# Designing a minibinder for a group II intron maturase domain

The target is the group II intron maturase-specific domain protein from Chthoniobacter flavus.

Target sequence: MKERLARWLQSRGLALNETKTRVVQSCESGFEFLGFTFRWQQSKKGTPYVHTEPSPAAKQSLRNRVRELTRRSTTWRVTGQTVHEINQVTRGWGNYFALAHYHRSFRQLNDFVAHRLRQWLWRKHGNRSGKFKHWTNRTLFDTYGLYEMPIRMAS

Starting binder sequence: SPSFEDYMNNPDAEEFMRLLVELRRAMAEGDDARVEEILDQMEAIARANGLDPALIRRAGQAMRDRIQ

A model of the two together, with the target as the first chain:
Amino acid sequence: MKERLARWLQSRGLALNETKTRVVQSCESGFEFLGFTFRWQQSKKGTPYVHTEPSPAAKQSLRNRVRELTRRSTTWRVTGQTVHEINQVTRGWGNYFALAHYHRSFRQLNDFVAHRLRQWLWRKHGNRSGKFKHWTNRTLFDTYGLYEMPIRMAS
Amino acid sequence: SPSFEDYMNNPDAEEFMRLLVELRRAMAEGDDARVEEILDQMEAIARANGLDPALIRRAGQAMRDRIQ
Repeated sequence: MKERLARWLQSRGLALNETKTRVVQSCESGFEFLGFTFRWQQSKKGTPYVHTEPSPAAKQSLRNRVRELTRRSTTWRVTGQTVHEINQVTRGWGNYFALAHYHRSFRQLNDFVAHRLRQWLWRKHGNRSGKFKHWTNRTLFDTYGLYEMPIRMAS
Repeated sequence: SPSFEDYMNNPDAEEFMRLLVELRRAMAEGDDARVEEILDQMEAIARANGLDPALIRRAGQAMRDRIQ
């Protein structure tokens, strides 16, 4: 019974402390629910807290959607339409996951999305002298209107 | 596996995250009655969405033990 419960909890990312005198805080992996990963962590001062971040599957889902919108076969589309469709996906994803400890995940995914759009523009317009260098992340966010998910908590 | 769009259209997701924030505050304030109310609500959401509610109760206890 106890081993069966322990296996079940472990499949959910939880651990059952054994009664055989282990006075050790176990390092639990946490659990996933509603697209979030919940993990026990400690601050730099050693204060424990529950870290909440987008799950790996949720992040992969965003990547996959952006890949679909930026495939080589879509370069016939007007750039503004492609940016608009990307923004619909990233705004929705970002609004939902803004409830979490999101800044690292948002930074990583903003970089991914910008990179995909840059490559898409490269394929669409060809390798003309210097054009790829002009599509900096800042230009894509500011000039092309690519949505940038926030990388700081709102105060 | 479910996509984030499935979660975005699920009102339980927003409520669960709101309750998680309130749970942390109630635990930090030592409001045990409020903690139990919040855990009951989170367990109901877990049950409705196919997660074993015992995971919520155990996670809440582990959080309480770590705060104290």

All structures and effects described here come from computation, and none was measured in an experiment.

## Helix 2 and the ends of the binder

The first design changes the binder with M17I and L55V. M17, in helix 2, rests against the target's F36, F38 and L99, while L55, in helix 4, has no lasting contact. The pair is predicted to be damaging, and no reliable pose emerges. Branched isoleucine may lack methionine's flexible reach, though L55V could share the blame.

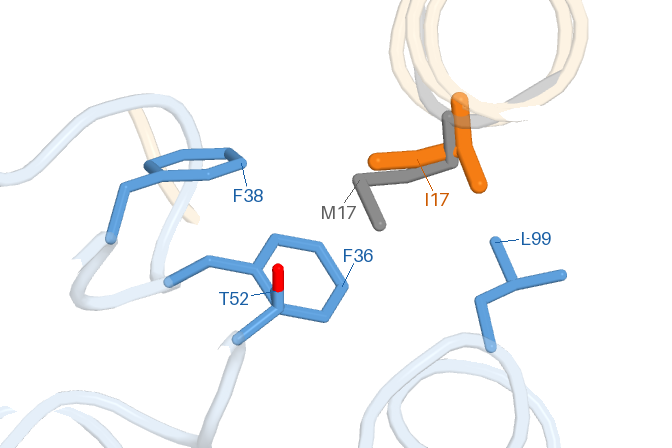
M17I overlaid on the earlier pose near target F36, F38, T52 and L99, with the old side chain gray, the new one orange and target residues blue. Each close-up shows one of several predicted models, with close polar atoms joined by dashes; a bond that most other predictions lack is treated as absent in the text.

Next come F4I and I56D. F4, in helix 1, touches target V89 and W93, and I56, in helix 4, touches target F31. The changes are predicted to be tolerated, without a gain that would replace the baseline. The binder shifts: I4 meets target S61, D56 has no regular partner, and contacts appear with target M1, L5 and W8, perhaps offsetting the losses.

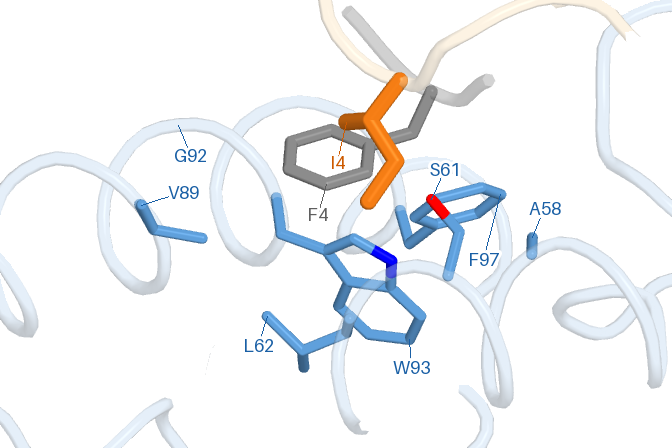
F4I with target S61, V89, W93 and F97.

S1K alters the binder's free N-terminus, and L20D replaces a helix 2 leucine lying on target F38. The modelled interface deteriorates, leaving no dependable pose. Burying a carboxylate against an aromatic ring is costly, so L20D is the likelier cause.

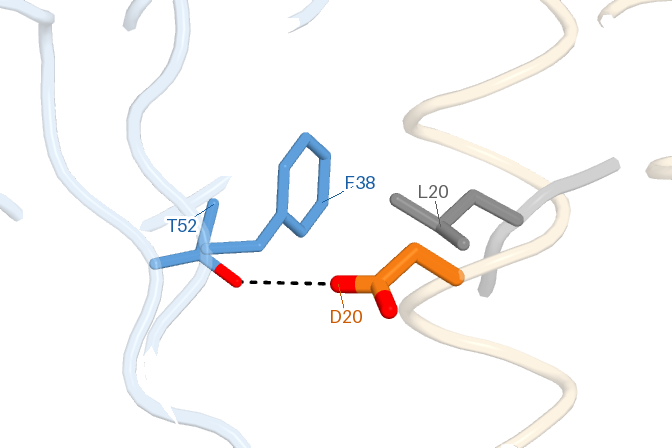
L20D with target F38 and T52.

F4L revisits the contact with target V89 and W93, alongside A62I at a helix 4 alanine that grazes target W40. This design is expected to enhance affinity and becomes the baseline. L4 keeps W93, I62 reaches target E28, and binder R24 settles against target Y49. The larger side chain at 62 may fill empty space, although either change could be responsible.

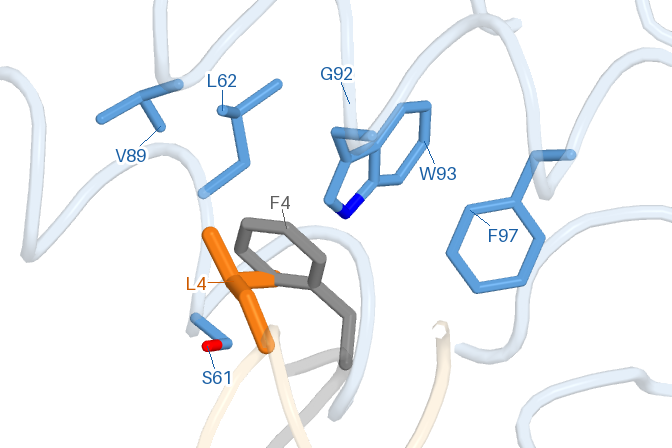
F4L with target V89, G92, W93 and F97.

## Helix 4 and the target's strands

F16M replaces a helix 2 ring that contacts target F31, F33 and F38, while I62A removes the isoleucine beside target E28. The pair is predicted to be severely damaging. M16 retains only F33, and A62 loses its hold on the target. Methionine probably cannot cover the aromatic cluster as a broad, flat ring does.

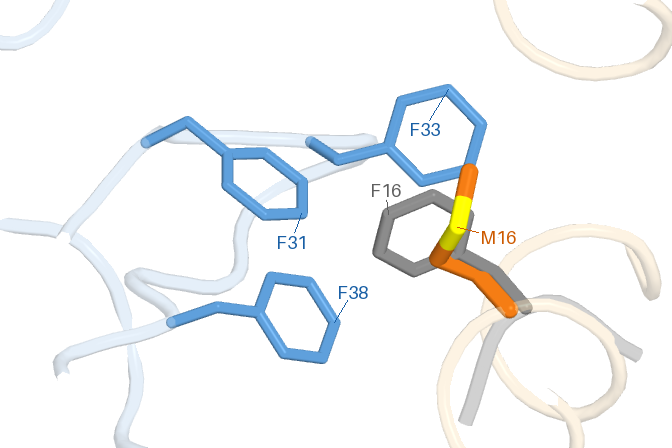
F16M with target F31, F33 and F38, the old binder overlaid on the new pose.

Another design pairs L55A, at a position with no consistent contact, with I62L, again next to target E28. It is expected to reduce affinity. A55 finds no partner and L62 only brushes E28, hinting that shape matters at 62 as well as size.

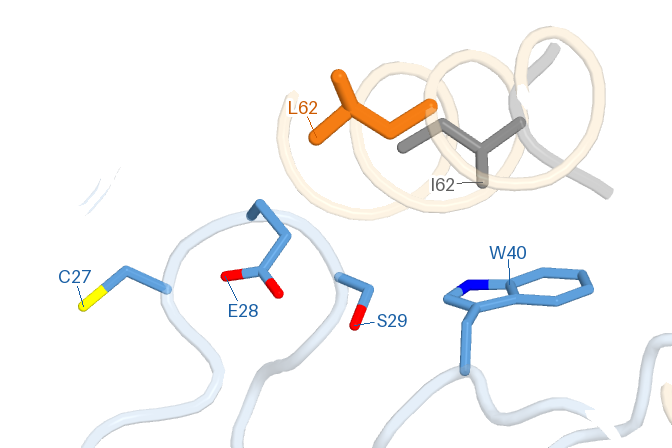
I62L with target C27, E28, S29 and W40.

R24Q replaces the helix 2 arginine against target Y49, and L55T replaces the unengaged leucine. The modelled interface improves, and both changes join the baseline. Q24 lightly touches target P48, Y49 and V50, while T55 and binder A59 now meet target F31. Helix 4 may sit more snugly on the sheet, but the two effects cannot be separated.

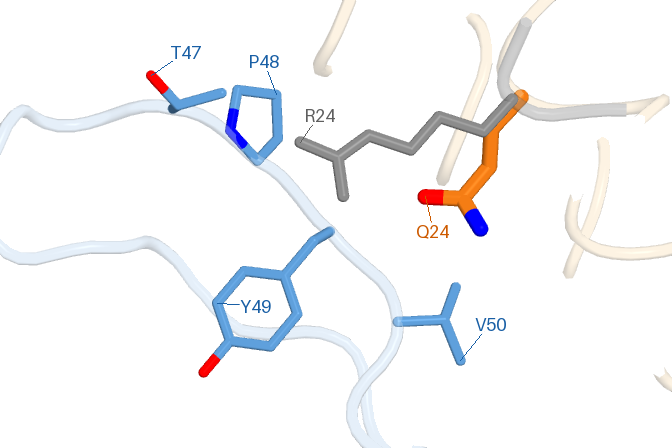
R24Q with target T47, P48, Y49 and V50.

## Helix 3, its loop and the aromatic patch

A46V enlarges a helix 3 alanine that just reaches target F33, combined with I62L beside target E28. Predicted affinity falls sharply. V46 presses on F33, the binder moves, and L62 merely skims target S29. Binder L51 and T55 lose target F31, and binder R66 loses target W40. Extra bulk at 46 may lever the binder out of place.

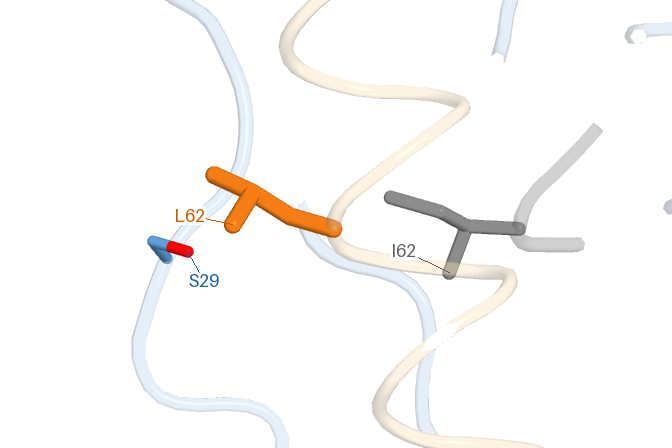
I62L with target S29, the old binder overlaid on the new pose.

A46W puts a much larger residue at the same edge of target F33, and L51N replaces a loop leucine that touches target F31 and F33. The modelled interface deteriorates badly. W46 contacts target R12, F31 and F33, but the pose shifts, N51 hardly touches F33, and binder T55, I56 and A59 all leave F31. The tryptophan's new contacts apparently come at the expense of helix 4, and polar asparagine is probably a poor cover for these rings.

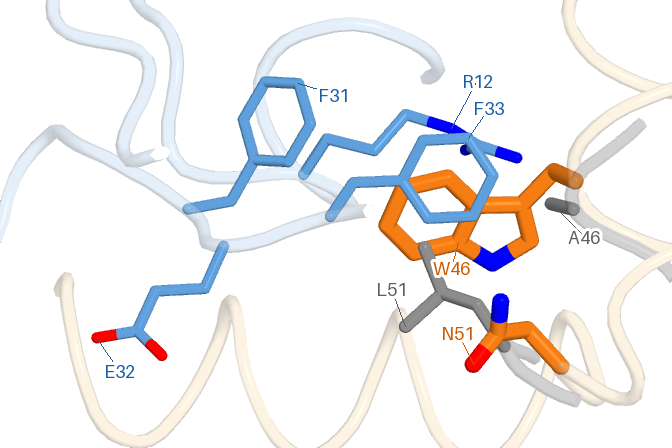
A46W and L51N with target R12, F31, E32 and F33, the old binder overlaid on the new pose.

The next changes are M17S and L51I. M17 now spans target F36, F38, T52, L99 and A100, and L51 lies on target F31 and F33. Together they are predicted to be highly damaging, with no trustworthy pose. Serine would leave much of the methionine's pocket empty. As with M17I, the result suggests a need for a long, flexible side chain, though neither change is tested alone.

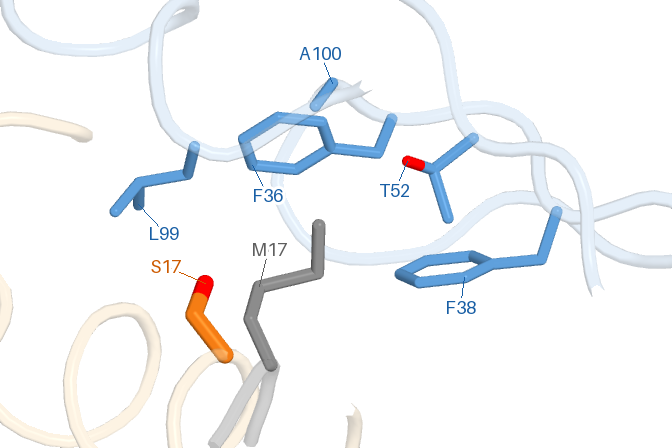
M17S overlaid on the earlier pose, with target F36, F38, T52, L99 and A100.

## The edges near target P48 and C27

A28R lengthens a helix 2 residue that has no stable contact, and R58Q replaces a helix 4 arginine against target C27. The pair is predicted to be advantageous and is carried forward. R28 hydrogen-bonds to the backbone of target P48, and Q58 stays on C27. Binder I62 trades target E28 for C27, and binder M63 gains target V50, while binder A13 loses target L34. Arginine's reach plausibly adds an anchor at the rim, though R58Q may contribute too.

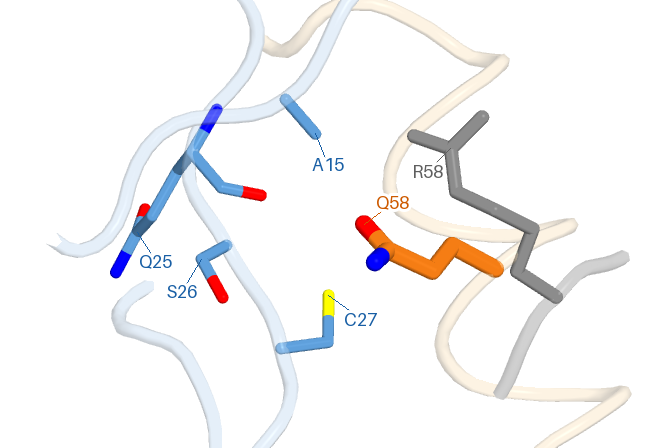
R58Q with target A15, Q25, S26 and C27.

D6E alters a helix 1 residue with no regular target partner, and I67L alters a helix 4 residue that grazes target P48. The design is expected to reduce affinity greatly. E6 remains unengaged and L67 rests on P48, so the contacts do not explain the loss.

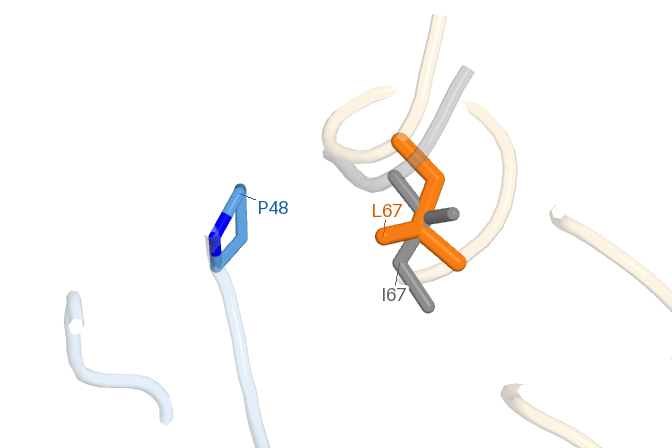
I67L with target P48.

I67L, at the fringe of target P48, returns with I62E, which replaces the isoleucine on target C27 and W40. The modelled interface deteriorates. L67 again meets P48, and E62 keeps only W40. Binder Q58, A59 and M63 lose target C27, F31 and V50, respectively. A charge may unsettle this nonpolar stretch, but I67L is also a suspect.

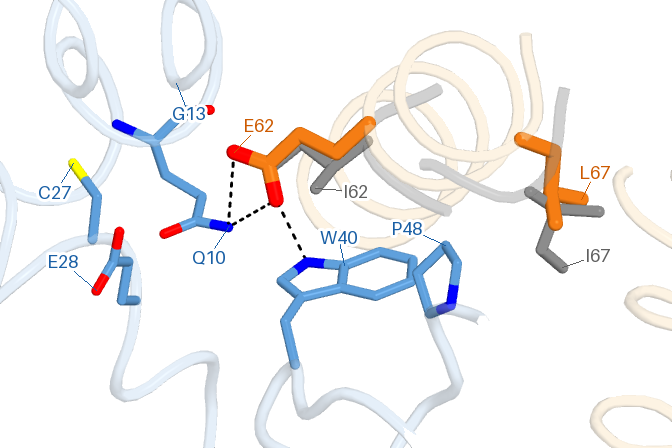
I62E and I67L with target C27, E28, W40 and P48.

Q24M and R28L replace helix 2 residues that hydrogen-bond to the target backbone, Q24 at V50 and R28 at P48. The changes are predicted to be very damaging, and the binder has no convincing pose. Neither new side chain can donate a hydrogen bond, which probably leaves that backbone without partners.

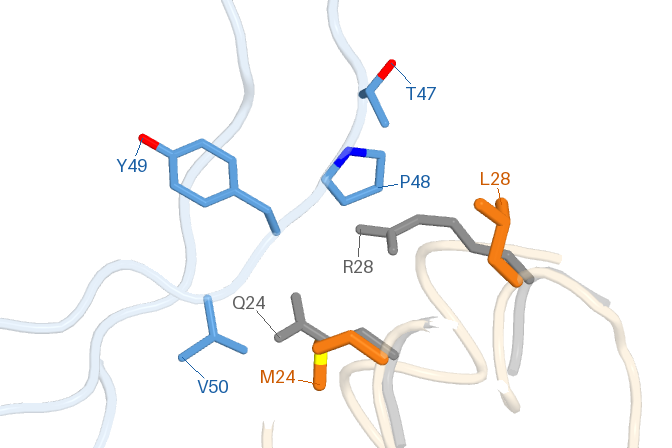
R28L and Q24M overlaid on the earlier pose, with target T47, P48, Y49 and V50.

## The center, around target F31 and W40

F16I changes the ring among target F31, F33 and F38, and M63I changes the helix 4 methionine on target W40 and V50. The modelled interface deteriorates steeply. I16 loses F31, I63 loses V50, and the bond from binder R28 to target P48 disappears. Both isoleucines seem too short to bridge what their predecessors did.

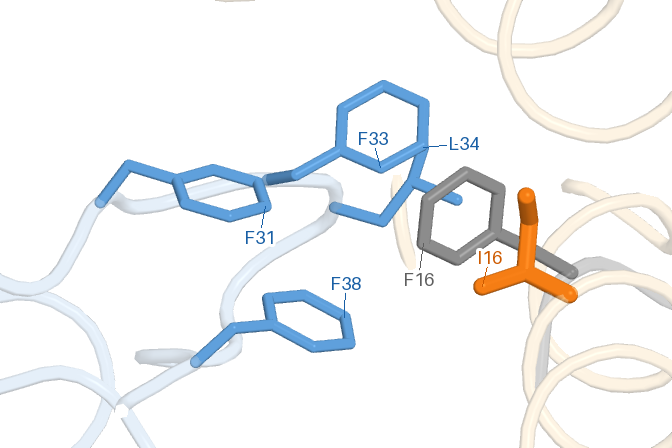
F16I with target F31, F33, L34 and F38.

Q24A removes the glutamine bonded to the backbone of target V50, while A59F enlarges an alanine tucked against target C27, F31 and W40. This is expected to reduce affinity. A24 loses contact, F59 touches F31 and V50, and the binder shifts, taking its Q58 and I62 off C27. The ring may act as a wedge, compounding the lost hydrogen bond.

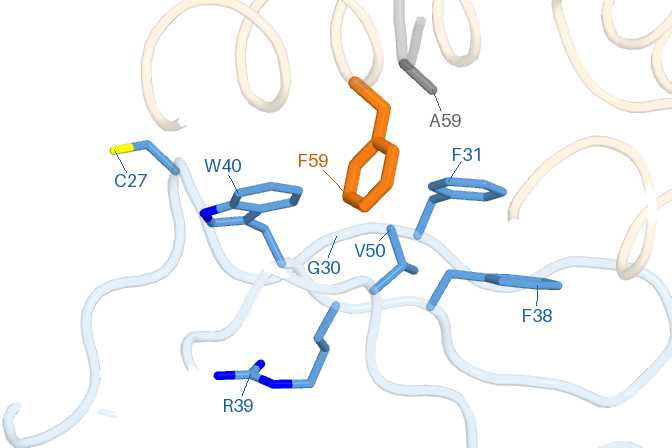
A59F with target C27, F31, W40 and V50.

A59T makes a smaller addition beside target C27, F31 and W40, paired with M63L over target W40 and V50. The combination is predicted to be damaging. L63 keeps the methionine's partners, whereas T59 loses C27. Position 59 may have little room beyond a methyl group, although leucine could also fit less well at 63.

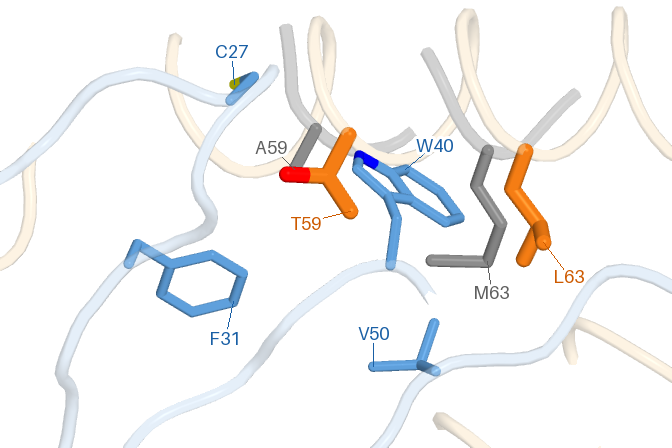
A59T and M63L with target C27, F31, W40 and V50.

## Helix 1 and the start of helix 4

L4W enlarges the leucine on target W93, and T55L restores leucine where threonine touches target F31. Both together are predicted to be tolerated, and the baseline stays. W4 hydrogen-bonds to target S61 and contacts target G92, W93 and F97, while L55 reaches target Q25, C27 and F31. These sites appear roomy, but the added contact brings no clear benefit.

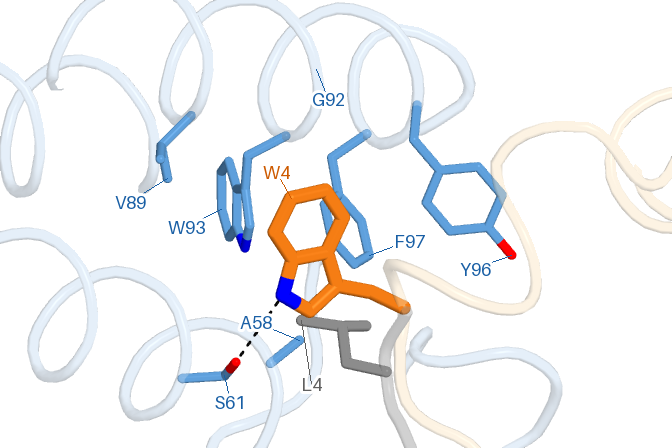
L4W with target S61, G92, W93 and F97.

D52Q replaces a loop aspartate that hydrogen-bonds to target N17 and touches target V24, and Q58L replaces the glutamine on target C27. The modelled interface deteriorates. Q52 loses both partners, L58 turns to target V23 and V24, and binder F16 and A59 lose target F31. The short carboxylate may help hold the loop in position, though the leucine could also be pulling helix 4 aside.

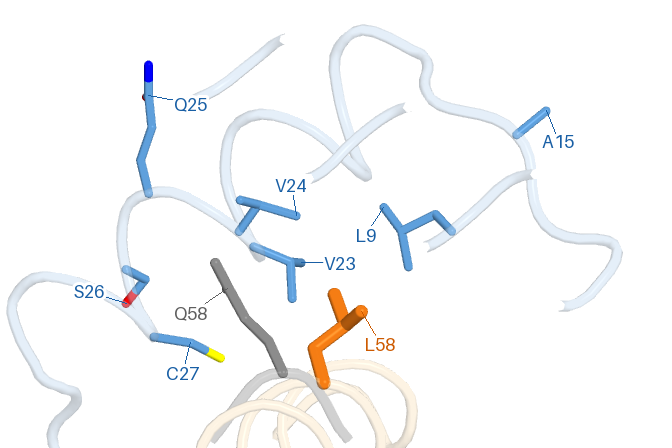
Q58L with target V23, V24, Q25 and C27.

## The whole interface

The best design carries F4L, R24Q, A28R, L55T, R58Q and A62I. Its interface is modelled with confidence and is predicted to be far better than that of the starting binder.

Final binder sequence: SPSLEDYMNNPDAEEFMRLLVELQRAMREGDDARVEEILDQMEAIARANGLDPATIRQAGQIMRDRIQ

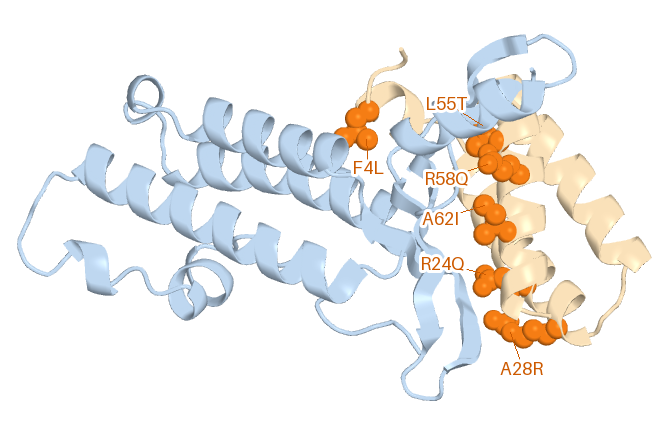
The final complex, with the target pale blue, the binder pale orange and the changed side chains as orange spheres.

Because the changes come in pairs, the preferences at single positions are inferences. The predictions favor a hydrophobic center: an aromatic ring at binder 16 for target F31, F33 and F38, methionine at 17 reaching toward target F36 and L99, and leucines at 20 and 51 on target F38 and F33. Along helix 4, they favor a small alanine at 59, isoleucine at 62 and methionine at 63, covering target C27, F31, W40 and V50.

Around that center, the models prefer hydrogen-bonding side chains: glutamine at binder 24 and arginine at 28 for the backbone of target V50 and P48, and aspartate at 52 for target N17. Binder Y7 and M8, never varied, lie against target Y96. Position 4 accepts several hydrophobic residues, and 55 accommodates threonine or leucine.

The predictions argue against charge at binder 20 or 62, extra bulk at 46 or 59, shorter side chains at 16, 17 or 63, leucine at 62 or 67, and the removal of hydrogen bonds at the rim. They give little reward for new contacts that displace the binder from the target's aromatic patch.